# Nanobody design against an ABM domain-containing protein

The target, an ABM domain-containing protein from Croceicoccus pelagius: MPLKKSNGSGEMQVIVAGWIRMEGEAAPTLLSAQGHIDAALAEKGCIAYEWAVYPGKTDTIFVFEQWETIDDLIAHLNAEPYFAMGGHLENAGIAGAEVLCHSVNKSQNIYGNDGLIAEEIFGIRTR

The starting nanobody, numbered sequentially along its chain: QVQLQESGGGLVQAGGSLRLTCALSERSYFIVTMGWFRQPPGKEREFVASLDLRPGTTHYTDSVKGRFTISRDNAENTLYLQMNSLKTEDTAVYYCAASFGPYLTSTSQVGYWGQGTQVTVSS

A model of the two together, with the target as the first chain:
Amino acid sequence: MPLKKSNGSGEMQVIVAGWIRMEGEAAPTLLSAQGHIDAALAEKGCIAYEWAVYPGKTDTIFVFEQWETIDDLIAHLNAEPYFAMGGHLENAGIAGAEVLCHSVNKSQNIYGNDGLIAEEIFGIRTR
Amino acid sequence: QVQLQESGGGLVQAGGSLRLTCALSERSYFIVTMGWFRQPPGKEREFVASLDLRPGTTHYTDSVKGRFTISRDNAENTLYLQMNSLKTEDTAVYYCAASFGPYLTSTSQVGYWGQGTQVTVSS
Repeated sequence: MPLKKSNGSGEMQVIVAGWIRMEGEAAPTLLSAQGHIDAALAEKGCIAYEWAVYPGKTDTIFVFEQWETIDDLIAHLNAEPYFAMGGHLENAGIAGAEVLCHSVNKSQNIYGNDGLIAEEIFGIRTR
Repeated sequence: QVQLQESGGGLVQAGGSLRLTCALSERSYFIVTMGWFRQPPGKEREFVASLDLRPGTTHYTDSVKGRFTISRDNAENTLYLQMNSLKTEDTAVYYCAASFGPYLTSTSQVGYWGQGTQVTVSS
């Protein structure tokens, strides 16, 4: 599925990806955060909003988000679901974090409809 | 976890000045607004002043405007309240407060509280 540069505004999609390490177990904190996650998913331009515990590192939350435009992400960063999640995490105790925003130029499926790895990824042969 | 610790309280004569300091124990990831509340004897905690950490906008309760100044030292993770022209009605326990949202004028908006420091203004 190709990403288009424009959604009518001339902006590219953005991906937010990274990790947040908690001072203790992250799973209880995420289980009680579902309302905040649901609220973020309902926001304009939210394509994906996934927060998950990494199985081999139980104090660490893996974050993956996708937004139609940078303006949609900026609106989220100033919205109640963002503030509520932030407060929820702060109350539980944050030990560290690294979360980056990435502007997306192209996207391509790794697997075709036949279930095999595509012959090329962005024009580079896989075999 | 972030903790807030106030200092600088004490006994002062009316008309005098005090500077309250609030130190954050460590980096915060989601604090948006900081401020000061106070609890006069026999009363509930009440809003005094707040500072939006970005862009730096300040707010004051009417009774302290022109006498109190809230400020912050980003390099030291320290919040200040400069209190000038103190009056006996300023006597209270003063609390540093932090909020994870853009507004801090009510106790319900506070995410972190400090331990409090006593300010006593004698006539």

All structures and binding effects described here are computed, not measured.

1. The first variant puts leucine in place of the binder's Phe30 and glutamate in place of Pro102. Against the baseline, the starting design, the predicted effect is strongly negative. Phe30, in CDR1, lies against target Tyr82, Gly86, Leu89, Glu90 and Ile94, while Pro102, in CDR3, rests on target Phe83. Less bulk or added charge could disturb these largely nonpolar contacts, but the variant has no reliable pose to show how.

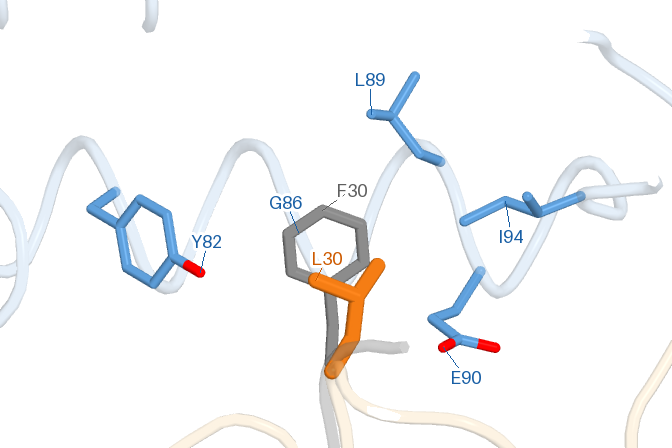
Leucine at binder position 30, overlaid on the baseline pose near Tyr82, Leu89 and Ile94, with the old side chain gray, the new orange and target residues blue. Throughout, dashed lines are the polar contacts of just the one model drawn; the text goes by what most predictions agree on, which may be fewer bonds.

2. Valine in place of the binder's Phe100, with isoleucine in place of Gly101, is predicted to be harmful. Phe100 covers target Gly87 and Glu90; valine keeps Gly87 but trades Glu90 for Phe83, which Ile101 also meets. Binder Val32 loses Phe83, and binder Tyr112 exchanges its hydrogen bonds to Glu90 for one to Asn91. The new packing apparently cannot offset these losses.

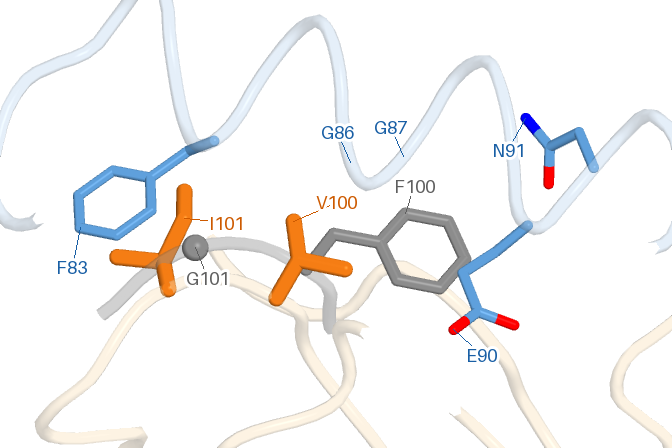
Binder Val100 and Ile101 with target Phe83, Gly87 and Glu90.

3. With threonine in place of the binder's Glu26 and methionine in place of Phe30, the predicted effect is strongly negative. Threonine removes a negative charge near target Glu23, which should ease repulsion, but flexible methionine may substitute poorly for a flat ring. No dependable pose emerges.

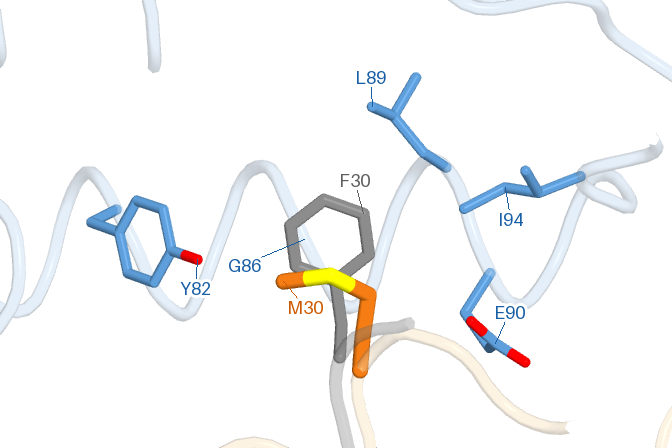
Binder Met30 with target Tyr82, Leu89 and Ile94.

4. Threonine in place of the binder's Tyr29 and isoleucine in place of Tyr112 are together predicted to be very harmful. Tyr29 lies across target Ile94, Gly96 and Ala97, and Tyr112 hydrogen-bonds to Glu90. Threonine has less reach and isoleucine lacks a hydroxyl, so either could matter; the variant's placement is uncertain.

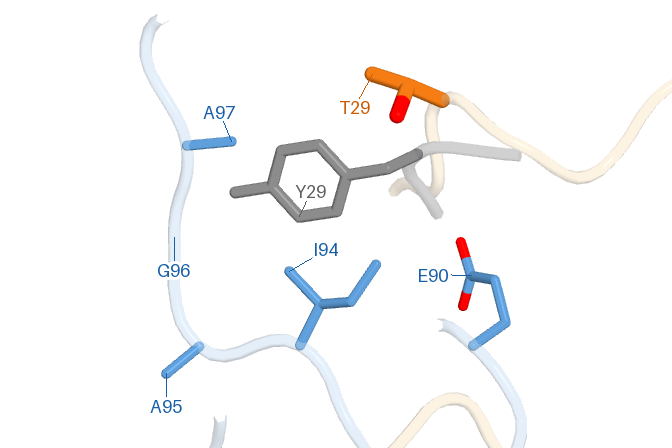
Binder Thr29 overlaid on the baseline pose, near target Ile94, Gly96 and Ala97.

5. Next come methionine in place of the binder's Phe30 and isoleucine in place of Phe100. The predicted effect is strongly negative, with no trustworthy pose. The original rings cover target Gly86 and Gly87, where the absence of side chains exposes the helix backbone. Both replacements are hydrophobic, suggesting that shape matters too.

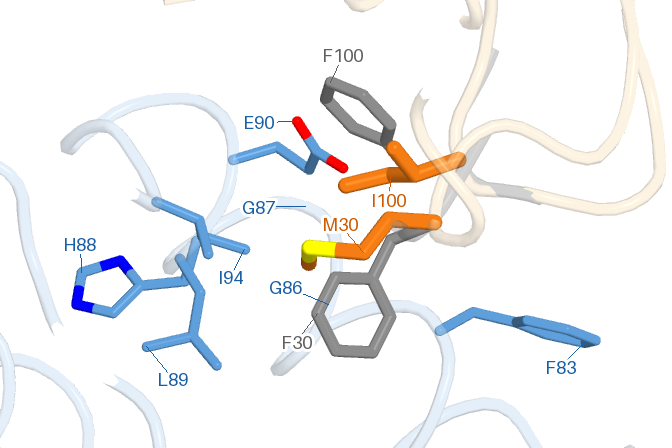
Binder Met30 and Ile100 overlaid on the baseline pose, near target Gly86, Gly87 and Glu90.

6. Histidine in place of both Ser28 and Tyr112 of the binder is predicted to be harmful. Both original side chains hydrogen-bond to target Glu90. Histidine can also donate a hydrogen bond, though perhaps not from the required distance, and the modelled pose is too uncertain to tell.

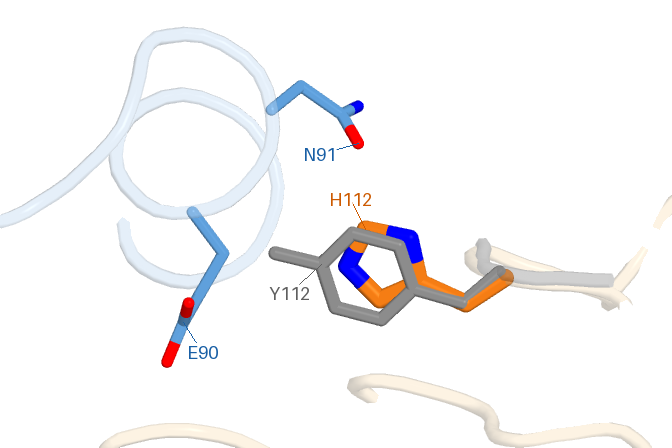
Binder His112 with target Glu90 and Asn91.

7. For phenylalanine in place of the binder's Tyr29 and leucine in place of Phe30, the predicted effect is strongly negative. Both originals touch target Ile94 and bond to Glu90 through their backbone. Position 29 keeps its ring, making the leucine the likelier cause, although no convincing pose supports that inference.

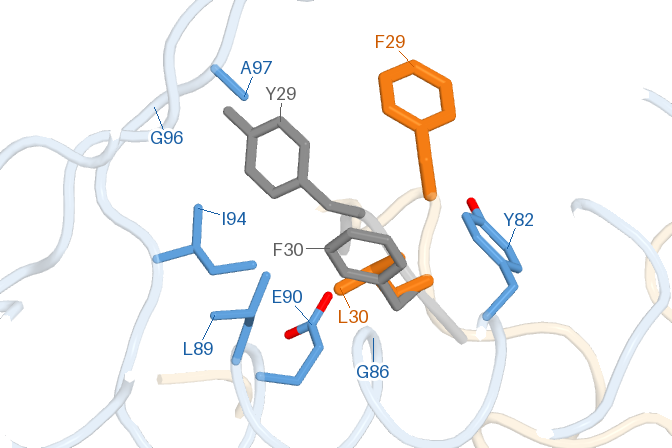
Binder Phe29 and Leu30 overlaid on the baseline pose, near target Glu90 and Ile94.

8. Tyrosine in place of the binder's Phe30, with tryptophan in place of Phe100, is predicted to be very harmful. The phenylalanines sit directly against the target helix, where an added hydroxyl or larger ring may not fit. The pose is unreliable, but aromatic character alone seems insufficient.

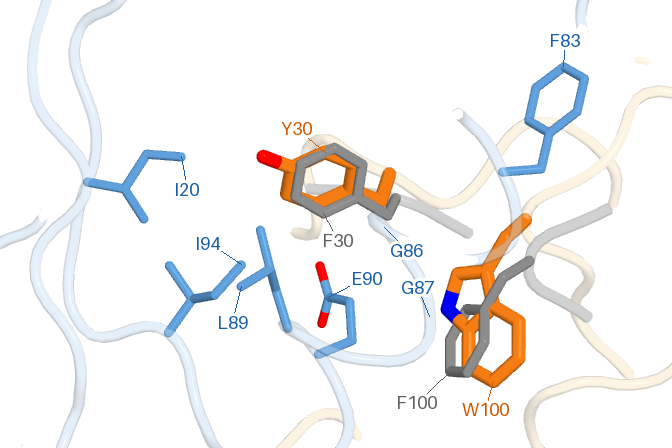
Binder Tyr30 and Trp100 with target Gly86, Gly87 and Leu89.

9. With aspartate in place of the binder's Pro55 and lysine in place of Gly101, the predicted effect is positive. Gly101 only grazes target Phe83, whereas the long, positively charged lysine forms a salt bridge with target Glu80. Position 55, in CDR2, makes no lasting contact before or after. Lysine offers the visible explanation, though its contribution is not isolated. This variant becomes the baseline.

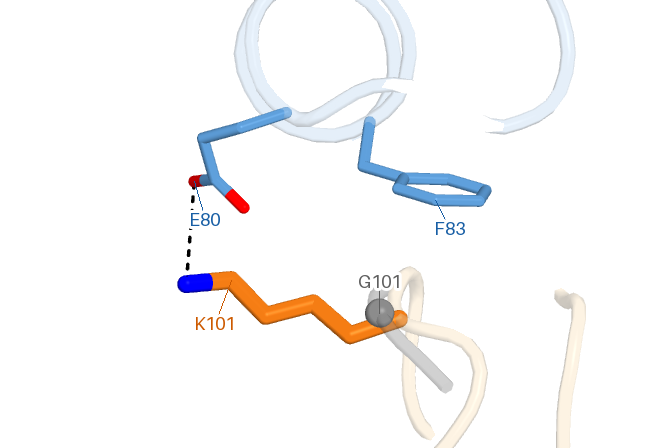
Binder Lys101 with target Glu80 and Phe83.

10. Threonine in place of the binder's Ser28 and phenylalanine in place of Tyr29 are predicted to be harmful as a pair. Phe29 preserves the tyrosine's contacts, but Thr28 loses serine's hydrogen bond to target Glu90, perhaps because its methyl group misdirects the hydroxyl. Binder Gln1 also loses a backbone hydrogen bond to target Glu23, and binder Glu26 moves clear of that like charge.

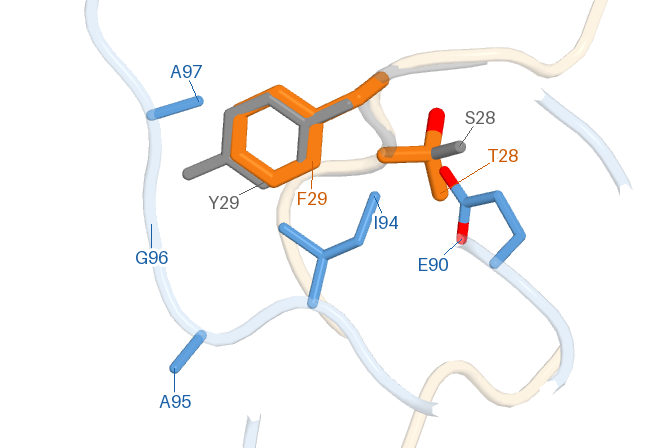
Binder Thr28 and Phe29 with target Glu90, Ile94 and Ala97.

11. Serine in place of the binder's Tyr29, with aspartate in place of Tyr112, has a strongly negative predicted effect. Serine is probably too small to cover target Ile94, Gly96 and Ala97, and aspartate would bring negative charge toward Glu90 where tyrosine offers a hydrogen bond. The model finds no credible pose.

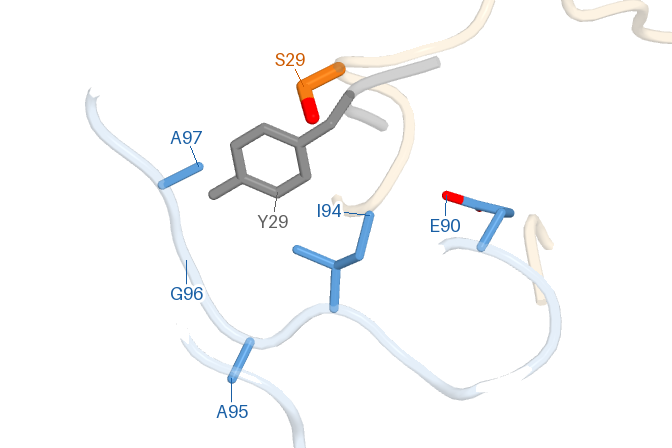
Binder Ser29 with target Ile94, Gly96 and Ala97.

12. Asparagine in place of the binder's Asp52 and glutamate in place of Tyr103 are together predicted to be helpful. Tyr103 only brushes target Glu80, and neither Asp52 nor the new residues make steady contact with the target. The contacts do not explain the gain. Both replacements join the baseline.

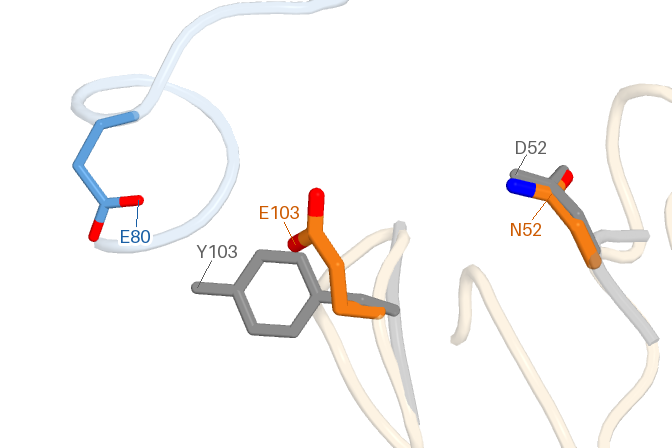
Binder Asn52 and Glu103 with target Glu80.

13. With lysine in place of the binder's Arg54 and phenylalanine in place of Tyr112, the predicted effect is negative. Arg54, in CDR2, hydrogen-bonds to target Asn78 and the backbone of Leu77; lysine keeps the charge but loses these bonds. Phe112 still lies against Glu90 but cannot hydrogen-bond to it, and binder Ser28 also lets go. New contacts from binder Gln1 and Phe100 to target Asn91 apparently do not compensate.

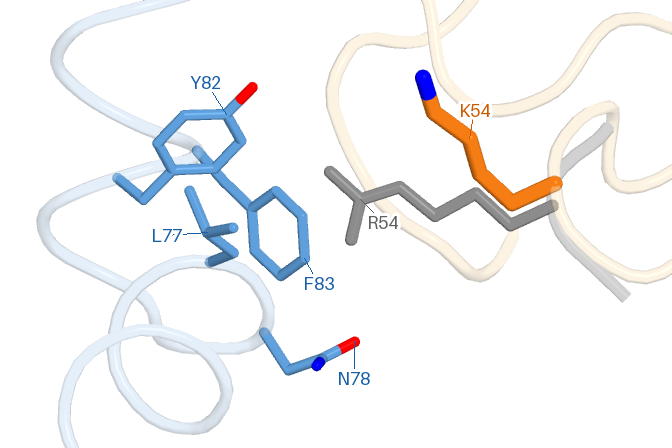
Binder Lys54 with target Leu77 and Asn78.

14. Histidine in place of both Tyr29 and Phe100 of the binder is predicted to be very harmful. Its smaller, more polar ring may cover the target less well, around Ile94 in the first case and Gly87 in the second. Without a settled pose, this remains conjecture.

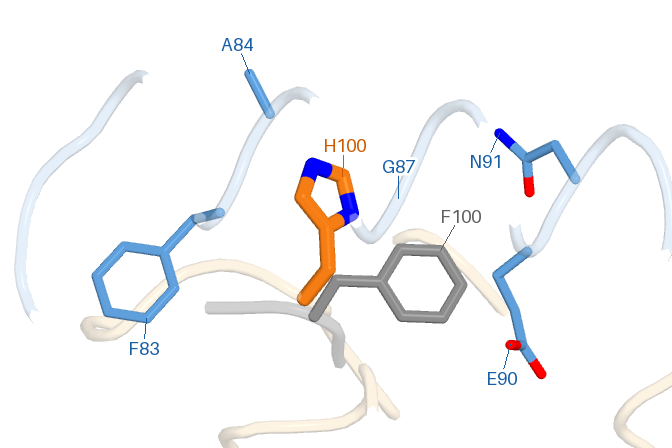
Binder His100 with target Phe83, Gly87 and Glu90.

15. For leucine in place of both Phe100 and Gly111 of the binder, the predicted effect is strongly negative. The ring over target Gly87 and Glu90 is gone, while bulk at position 111, which only skims target Asn91, could crowd the interface or strain CDR3. No reliable pose distinguishes these possibilities.

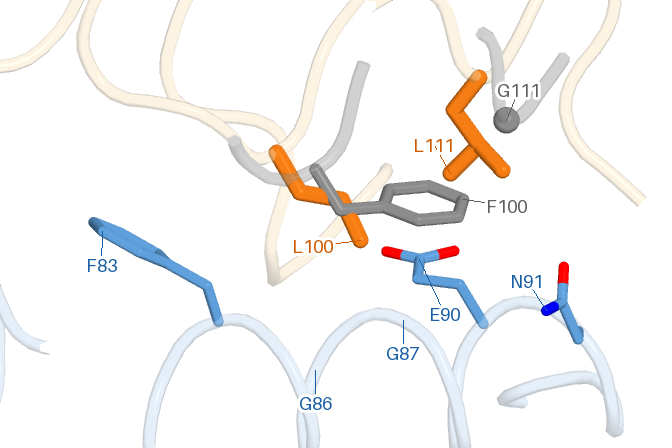
Binder Leu100 and Leu111 with target Gly87, Glu90 and Asn91.

16. Alanine in place of the binder's Ser99, with aspartate in place of Gln109, is predicted to be helpful. Neither CDR3 position steadily touches the target before or after. Binder Lys101, however, gives up its salt bridge with Glu80 and settles against Phe83, so the replacements may act indirectly through loop shape. Both are carried forward.

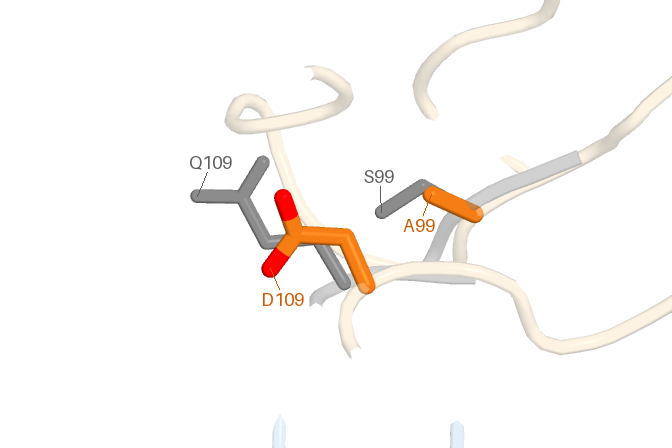
Binder Ala99 and Asp109, with no target residue close enough to draw.

The best design carries Asn52, Asp55, Ala99, Lys101, Glu103 and Asp109. It is predicted to bind far better than the starting nanobody, with a confidently modelled interface.

Its sequence: QVQLQESGGGLVQAGGSLRLTCALSERSYFIVTMGWFRQPPGKEREFVASLNLRDGTTHYTDSVKGRFTISRDNAENTLYLQMNSLKTEDTAVYYCAAAFKPELTSTSDVGYWGQGTQVTVSS

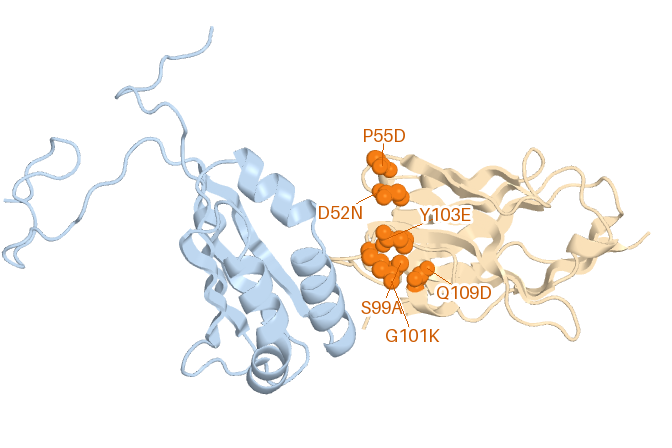
The final complex, with the target pale blue, the binder pale orange and the changed side chains as orange spheres.

Against this target, the predictions favor phenylalanine at binder positions 30 and 100, covering the helix around Gly86 and Gly87, and tyrosine at 29, lying over Ile94, Gly96 and Ala97. Target Glu90 is the polar center, accepting hydrogen bonds from the hydroxyls of Ser28 and Tyr112 and from the CDR1 backbone. Arg54 supplies hydrogen bonds to target Leu77 and Asn78, while Val32, Pro102 and the long side chain of Lys101 provide nonpolar surface against target Phe83.

The predictions disfavor resizing the central rings, removing the hydrogen-bond donors or bringing negative charge toward Glu90, and even conservative replacements there appear costly. Because replacements come in pairs, these preferences are inferences. The predicted gains all come from keeping that core and changing CDR2 and CDR3 positions that initially have little or no contact with the target.